Client: What chemical problem does this site on a rodent galectin pose for an antibody Fv?

The target is: MEKTYYDNHGYLEREPEPEPEPEPEPEPEPEPEPEPEPETAAPEATPLPYPIPFSTSMPGGMNPSKVITVSGTVLPNAESFEINLRAGTDIAFHFSPRFSERCVVRNSLIKGSWGPEERRLSGDMPFVPGQSFTVQIICEGRCYRVAVDDQPLLIYTHRLKYLPAIDHLEVTGDIELTDVQC

The starting Fv is: VH: EVQLVESGGGLVQPGRSLRLSCTASGFTFSSFHFSWVRQAPGKGLEWVAEIKSKSRNYHTEYAESVKGRFTISRDDSKSIVYLQMNSLRTEDTALYYCTRVVHIDVEALDGEITLFMVWGKGTTVTVSS VL: DIQMTQSPSSVSASVGDRVTITCRASQSIIENLNWYQQKPGKAPKLLIYAASFLMSGVPSRFSGSGSGTDFTLTISSLQPEDFASYFCQQSYDGIVTFGGGTKVEME

Predicted structure:
Amino acid sequence: MEKTYYDNHGYLEREPEPEPEPEPEPEPEPEPEPEPEPETAAPEATPLPYPIPFSTSMPGGMNPSKVITVSGTVLPNAESFEINLRAGTDIAFHFSPRFSERCVVRNSLIKGSWGPEERRLSGDMPFVPGQSFTVQIICEGRCYRVAVDDQPLLIYTHRLKYLPAIDHLEVTGDIELTDVQC
Amino acid sequence: EVQLVESGGGLVQPGRSLRLSCTASGFTFSSFHFSWVRQAPGKGLEWVAEIKSKSRNYHTEYAESVKGRFTISRDDSKSIVYLQMNSLRTEDTALYYCTRVVHIDVEALDGEITLFMVWGKGTTVTVSS
Amino acid sequence: DIQMTQSPSSVSASVGDRVTITCRASQSIIENLNWYQQKPGKAPKLLIYAASFLMSGVPSRFSGSGSGTDFTLTISSLQPEDFASYFCQQSYDGIVTFGGGTKVEME
């Protein structure tokens, strides 16, 4: 049985958004501007260190016991997002919540071909539009295990088995990314 | 704080009925499955029943030892899980725990694994003449 | 139903000892086996799932192994807080059964 689906959004690199212009701080002063603003009028929009699409290298690649932690907030009208662990043009582990379908797609892209999808979800969708989440992806010798908000969700058996080659993390889609540890 | 609080235990005679309640708080009740697990005095653990969330059509499953006598149910508007226990027997004497259930999908093994991660303190049922 | 035979039923041990507890399933359950710890007067606590994966916050002295019908929980160096009862649990076909328990007590 082979499944066909649209899985590649073409996100090949992280692209930082331009920083917003400083908020104009018009003071009710005549002909403003003498002084620097209060030092750290910390911008309301704290610069996002993780602009979407996000990509980073993981020197040394995957190994058993490596933990990847991705935290963010699902956008209110989200359709999907994905976390990909890459080895060059291959995707060792594609993890994609799909909100309209109420499933989480898991698959691998090897030598230009997607394998069979894993879509089963025995519990409720753990990601909720408008809510924050933390995903942990834990590499084991034979599989990845995934937890969301410290609750185990699924186990994915390795298809691309040379773990040291899996040395890039991508995150893209309908989320605001707030923290990545890899 | 995630909490499960059981109530409704007590001393009853064989053949009578009792209803246990489990009041949940600190999480989105409607998104989770629940089970009852019991422990006879000085004995091990025995799973009793499970009820799934609304998204799984509230599907229920029972241990053979209670099938036909016990009914698990839930009221999502009140965040309560119930265990209706009819035709009670002395072997039903136990501490009854309410637990929040997680199923892990392992599709490569064509299976799911049931975890009991959150437990109440239990409520004691004694069936004795 | 799938029976889980747990042994020993009790073990006396000292702090620092290596403790091994076994579970045997009446048929293959692949790796669908979990381990729980229960201290007196408390609810069980999940330690290990899918035979070998430690829950967050569980000390690394706990390890699990096995597949098929034979499973082992090992405590590599027993600590005072590890004196408790331990239970295995399976759910291979949606019906849950527990092992009979192993009480680990101070020598």

Consultant: It sets two kinds of surface side by side. The target strand from Q151 to I155 offers backbone hydrogen bonds and largely nonpolar side chains, while the target loop from E117 to D124 needs partners for its charges and exposed backbone. Heavy-chain CDR-H3 spans both, CDR-H1 and CDR-H2 meet the loop, and the light chain rests against the strands. Numbering runs sequentially along each chain. All structures and outcomes here are computed predictions, with no experimental confirmation.

Client: What does heavy-chain H33→Y + D105→E do?

Consultant: Predicted affinity rises, and this mutant becomes the running best. In CDR-H1, histidine hydrogen-bonds to the target S122 backbone, whereas tyrosine lies against target G123 and D124 and bonds to the latter. In CDR-H3, the longer acid keeps the salt bridge to target R120 and the backbone pairing with target L153 and I155. The pose shifts, and heavy-chain D110 also reaches R120. Neither change can be credited alone.

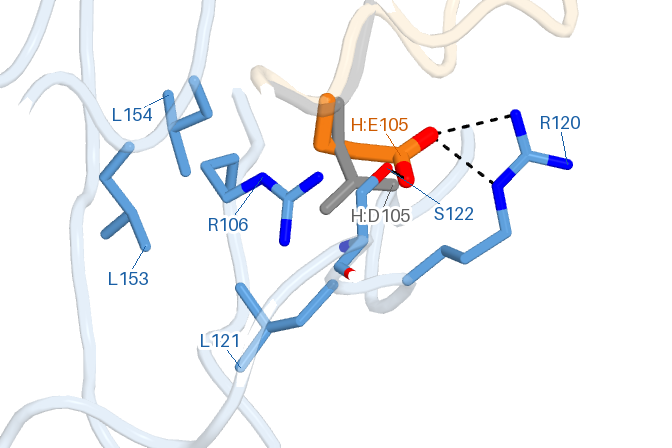
Heavy-chain D105→E near target R120, L121 and S122, with the old side chain gray, the new one orange and target residues blue. The close-ups each come from a single predicted structure, whose polar contacts are dashed; the description keeps to bonds found in a majority of the models.

Client: And heavy-chain R56→N + A108→G?

Consultant: Computed binding goes down sharply. Arginine in CDR-H2 bonds to the backbone of target L121 and G123 and pairs with D124, which asparagine only grazes. Glycine gives up alanine's marginal contacts, and neighbouring heavy-chain E107 loses its salt bridge to target R106. Glycine may loosen CDR-H3, though the two effects are not separated.

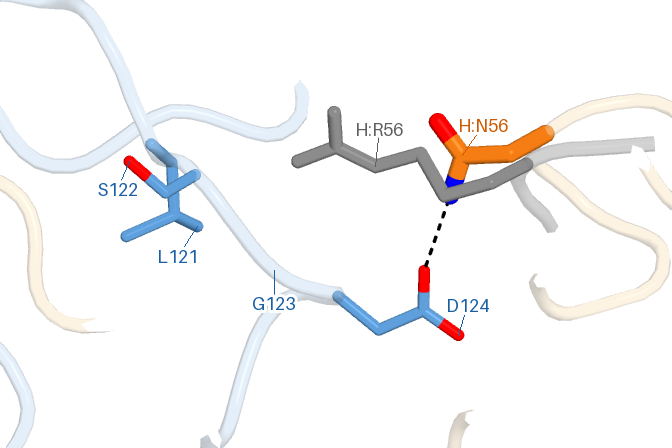
Heavy-chain R56→N beside target L121 through D124.

Client: How about heavy-chain I104→V + D110→N?

Consultant: It outperforms the running best in silico, and both CDR-H3 changes carry forward. Valine, though smaller, still covers target P152, L154 and I155. Asparagine replaces the salt bridge to target R120 with a hydrogen bond. The Fv resettles, bringing light-chain M55 against target P152, so a better overall fit may be responsible.

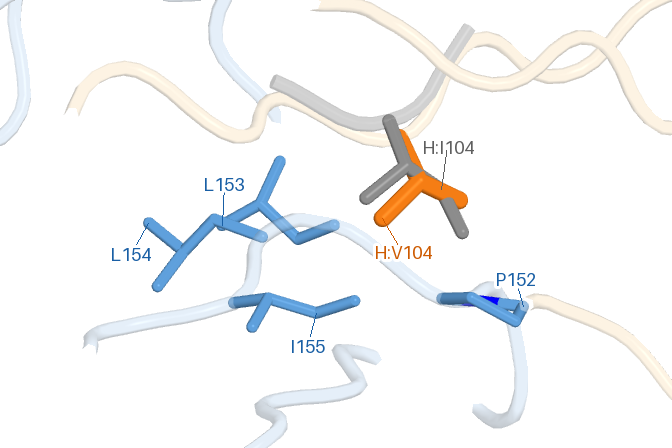
Heavy-chain I104→V by target P152 through I155, with the old binder overlaid on the new pose.

Client: What about heavy-chain S55→T + light-chain L54→I?

Consultant: Predicted affinity holds level, so the running best stays. Threonine loses the CDR-H2 serine's hydrogen bond to target D124, suggesting that bond is dispensable. Either residue at light-chain 54, in CDR-L2, only brushes target R145.

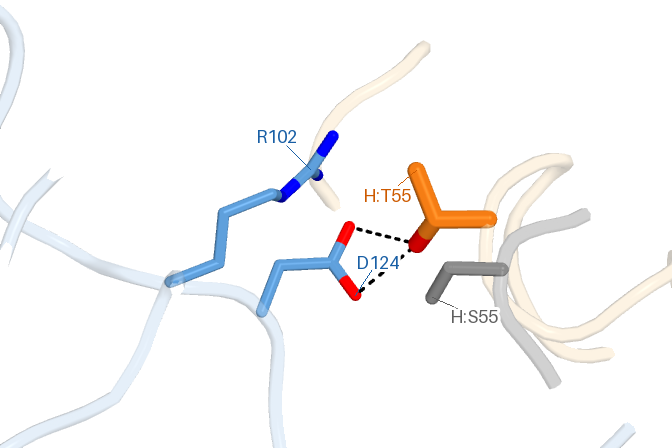
Heavy-chain S55→T with target R102 and D124.

Client: And heavy-chain Y33→R + I113→L?

Consultant: Predicted affinity falls steeply. Arginine keeps the bond that tyrosine now makes to the target S122 backbone, but loses the ring's contact with G123. Leucine drops a faint contact with target I155. Heavy-chain E107 also loses its bonds to target R106 and R119, and heavy-chain N110 its bond to R120. Added positive charge may unsettle binding to this arginine-bearing loop, but leucine could contribute.

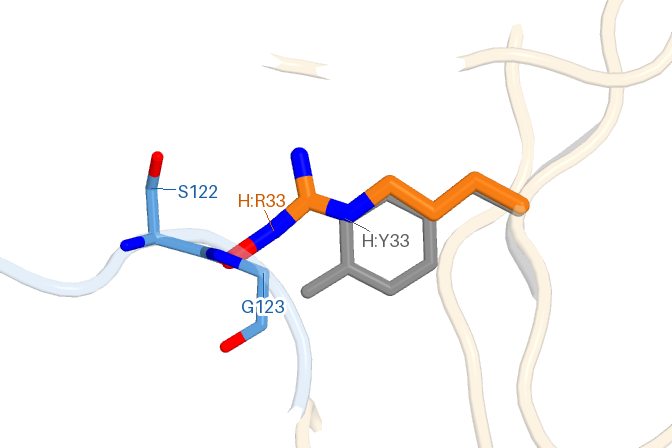
Heavy-chain Y33→R near target S122 and G123, with the old binder overlaid on the new pose.

Client: What comes of heavy-chain E105→D + G111→L?

Consultant: Computed binding goes up, making this the running best. Aspartate, the starting residue, keeps the bonds to target R120 and S122 and nestles against S122, while giving up target R14 and L154. Where glycine hardly meets the target, leucine bonds to R120 through its backbone, so any benefit from it may lie in shaping CDR-H3. Heavy-chain V104 also gains contact with target L153.

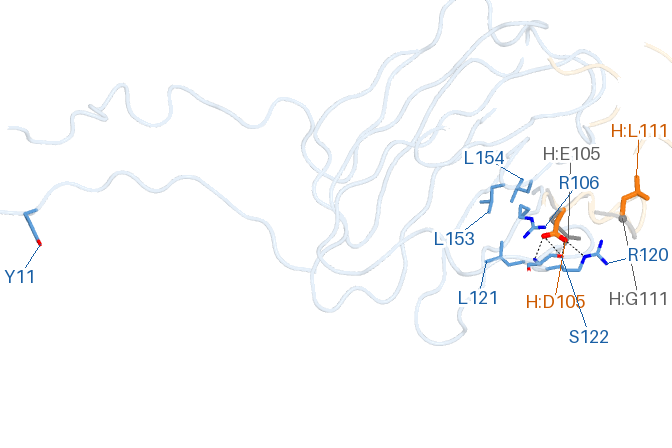
Heavy-chain E105→D + G111→L around target R120, S122 and L153.

Client: And heavy-chain V106→Q + M117→L?

Consultant: It ties in silico and is not kept. Glutamine lies against target I155 as valine does. Leucine largely withdraws from methionine's place against target Q151 and P152, but heavy-chain L115 moves onto P152, perhaps compensating.

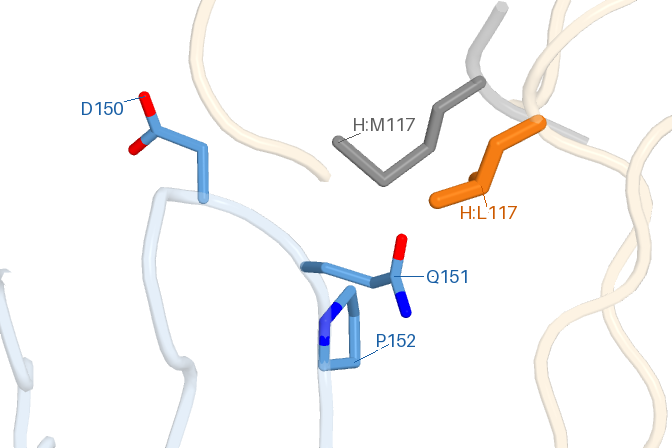
Heavy-chain M117→L beside target D150, Q151 and P152.

Client: How does heavy-chain N110→Y + light-chain F53→Y fare?

Consultant: Computed binding is about the same, and neither change stays. Heavy-chain 110 trades its hydrogen bond to target R120 for contact with target M1. The CDR-L2 ring still covers target E140, R145 and I155, though no longer C143, so an added hydroxyl seems tolerable.

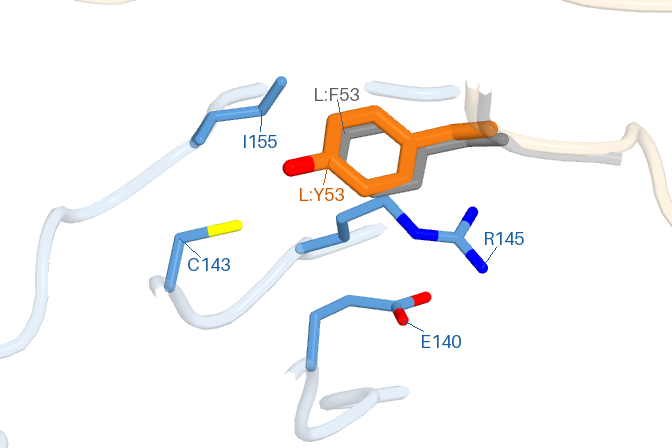
Light-chain F53→Y among target E140, C143, R145 and I155.

Client: What if it is heavy-chain E112→Y + light-chain F53→Y?

Consultant: Predicted affinity again hardly moves, leaving the running best in place. Heavy-chain 112 loses its hydrogen bond to target S122 but remains against it and reaches target D7 and N8. The light-chain tyrosine keeps all of phenylalanine's partners. The extra contacts bring no evident gain.

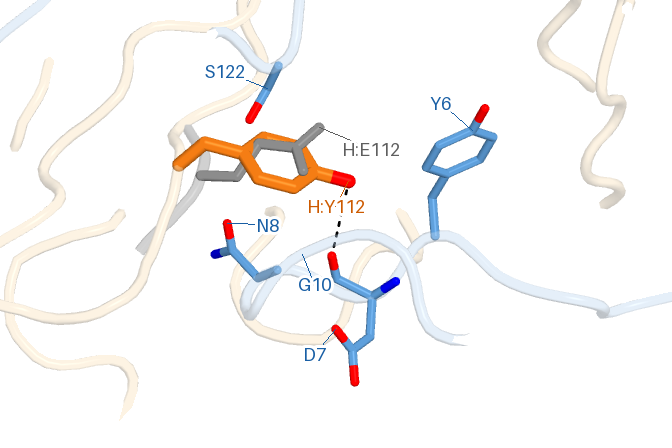
Heavy-chain E112→Y near target D7, N8 and S122, with the old binder overlaid on the new pose.

Client: And heavy-chain H103→K + D105→E?

Consultant: This mutant matches the running best in silico without replacing it. Lysine extends histidine's contact with target S122 to G123. Glutamate preserves aspartate's salt bridge and hydrogen bonds, although heavy-chain L111 loses its bond to target R120. Either acid appears workable.

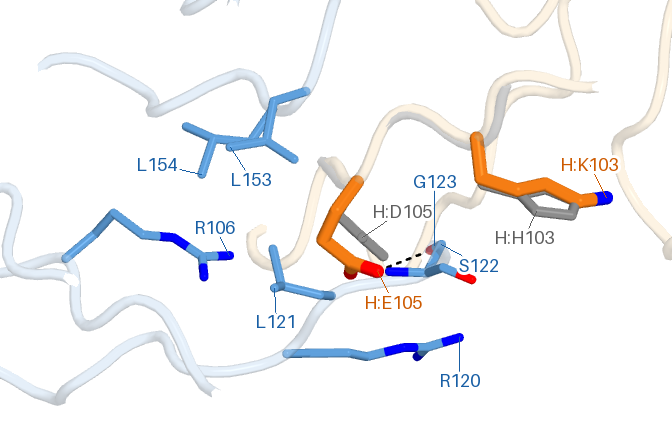
Heavy-chain H103→K + D105→E with target R120 through G123, L153 and L154.

Client: What about heavy-chain V102→T + H103→K?

Consultant: Computed binding stays flat, so the pair is dropped. Threonine turns valine's nonpolar contact with target Q151 into a hydrogen bond and also meets P152. Lysine again spans target S122 and G123. The new bond may only repay the cost of taking a hydroxyl out of water.

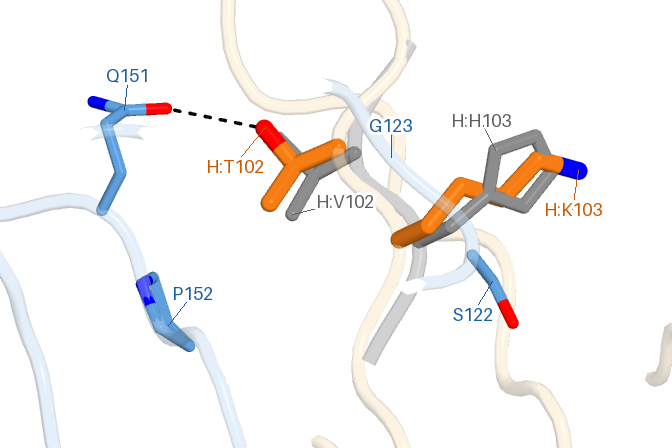
Heavy-chain V102→T + H103→K near target S122, G123, Q151 and P152, with the old binder overlaid on the new pose.

Client: And heavy-chain Y33→K + D105→F?

Consultant: It underperforms in silico by a wide margin. Phenylalanine keeps the backbone pairing with the target strand but cannot replace the carboxylate's bonds to target R120 and S122. Lysine still bonds to the S122 backbone, without tyrosine's packing, and heavy-chain S53 lets go of target D124. Both the missing acid and the positive charge at heavy-chain 33 are plausible causes.

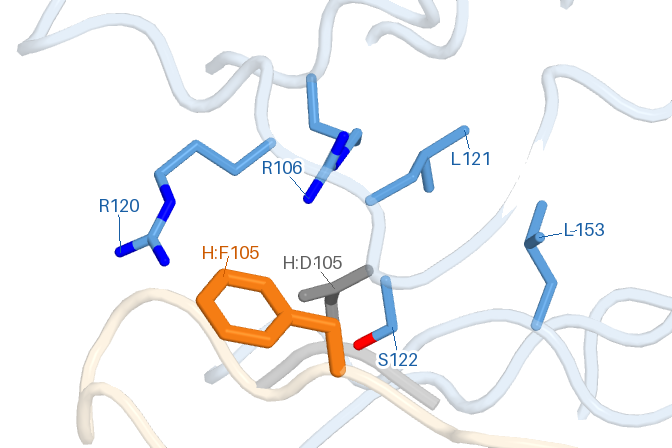
Heavy-chain D105→F among target R120, L121, S122 and L153.

Client: How about heavy-chain Y33→L + E112→S?

Consultant: Predicted affinity is essentially unchanged, and the running best stands. Leucine only skims the target loop, losing tyrosine's hydrogen bond. Serine maintains glutamate's bond to target S122 and adds contact with target Y5. A ring at heavy-chain 33 thus seems optional, at least alongside this serine.

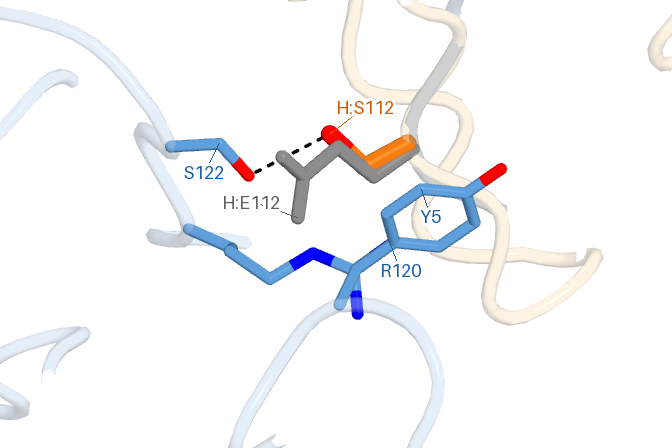
Heavy-chain E112→S with target Y5, R120 and S122, with the old binder overlaid on the new pose.

Client: What does heavy-chain S30→N + R56→T do?

Consultant: Computed binding holds steady, and neither is adopted. Heavy-chain 30 stays at the fringe of target D124. Threonine loses arginine's bonds to the target L121 and G123 backbone at no apparent cost. That suggests the earlier fall with heavy-chain R56→N + A108→G owes more to glycine, or to asparagine itself, than to losing arginine.

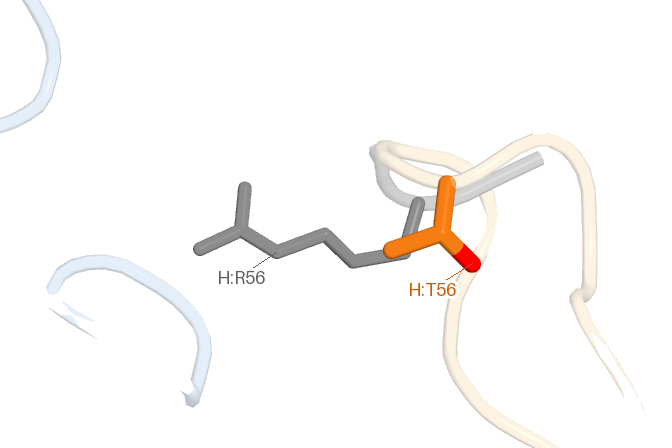
Heavy-chain R56→T, with the old binder overlaid on the new pose and no target residue near enough to draw.

Client: And heavy-chain Y33→F + E112→R?

Consultant: The mutant draws level in silico and is not carried forward. Both positions lose their hydrogen bonds to target S122, though phenylalanine still touches G123 and arginine S122. Heavy-chain R56 gains a salt bridge to target D124. The contacts do not clearly explain why the charge reversal is tolerated.

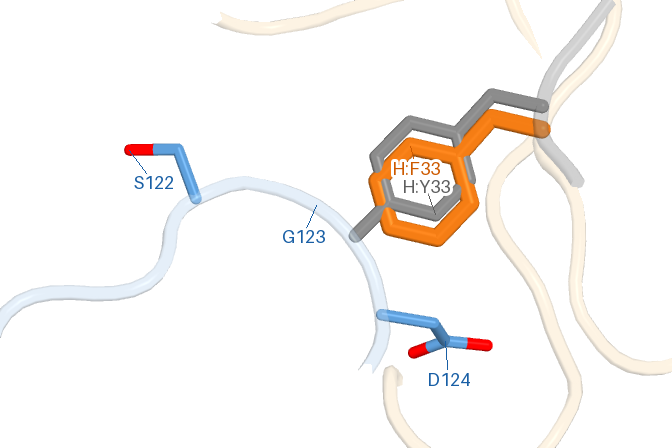
Heavy-chain Y33→F beside target S122, G123 and D124.

Client: What about heavy-chain V106→L + M117→I?

Consultant: Predicted affinity shows no real difference, so the running best remains. Leucine takes over valine's contact with target I155. Isoleucine retreats from target Q151 and P152, and heavy-chain L115 again moves onto P152.

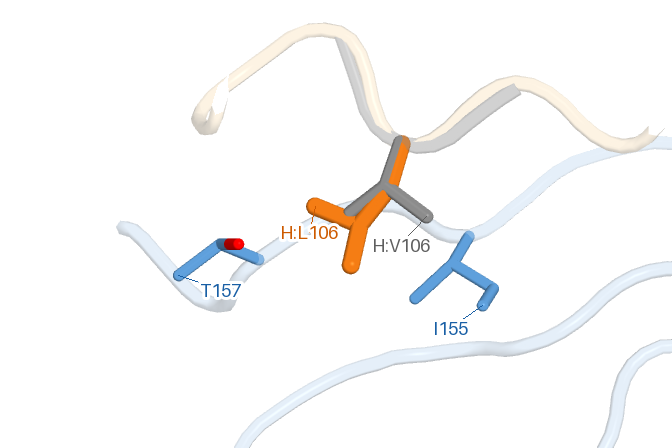
Heavy-chain V106→L near target I155 and T157.

Client: Which design comes out best overall?

Consultant: The best in silico is: VH: EVQLVESGGGLVQPGRSLRLSCTASGFTFSSFYFSWVRQAPGKGLEWVAEIKSKSRNYHTEYAESVKGRFTISRDDSKSIVYLQMNSLRTEDTALYYCTRVVHVDVEALNLEITLFMVWGKGTTVTVSS VL: DIQMTQSPSSVSASVGDRVTITCRASQSIIENLNWYQQKPGKAPKLLIYAASFLMSGVPSRFSGSGSGTDFTLTISSLQPEDFASYFCQQSYDGIVTFGGGTKVEME

It carries heavy-chain H33→Y + I104→V + D110→N + G111→L, with heavy-chain 105 back at aspartate. Its predicted binding is far better than the start's, and its interface is modelled with confidence.

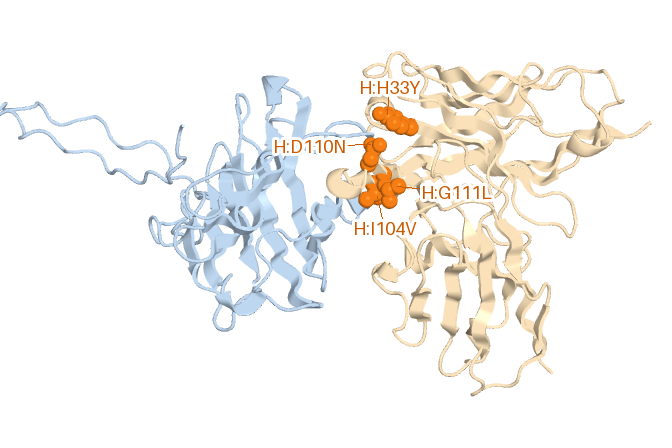
The final complex, with the target pale blue, the binder pale orange and side chains differing from the start as orange spheres.

Client: So what does this target want from a binder?

Consultant: The predictions favor a CDR-H3 that holds strand and loop together. At its centre is an acid at heavy-chain 105, whose backbone pairs with target L153 and I155 while its carboxylate engages R120 and S122. Flanking it are a compact nonpolar residue at heavy-chain 104, lying along the strand, and heavy-chain E107, paired with target R106. An uncharged residue at heavy-chain 33, tyrosine in the best design, faces the target loop. Light-chain Y49, M55 and an aromatic at 53 cover the patch around target R145, P152 and I155.

Heavy-chain 55, 102, 103, 106, 110, 112 and 117 accept the alternatives tried with little predicted cost. The predictions argue against a positive charge at heavy-chain 33, a nonpolar ring at 105 and glycine at 108, although each of these warnings comes from mutants carrying another change as well.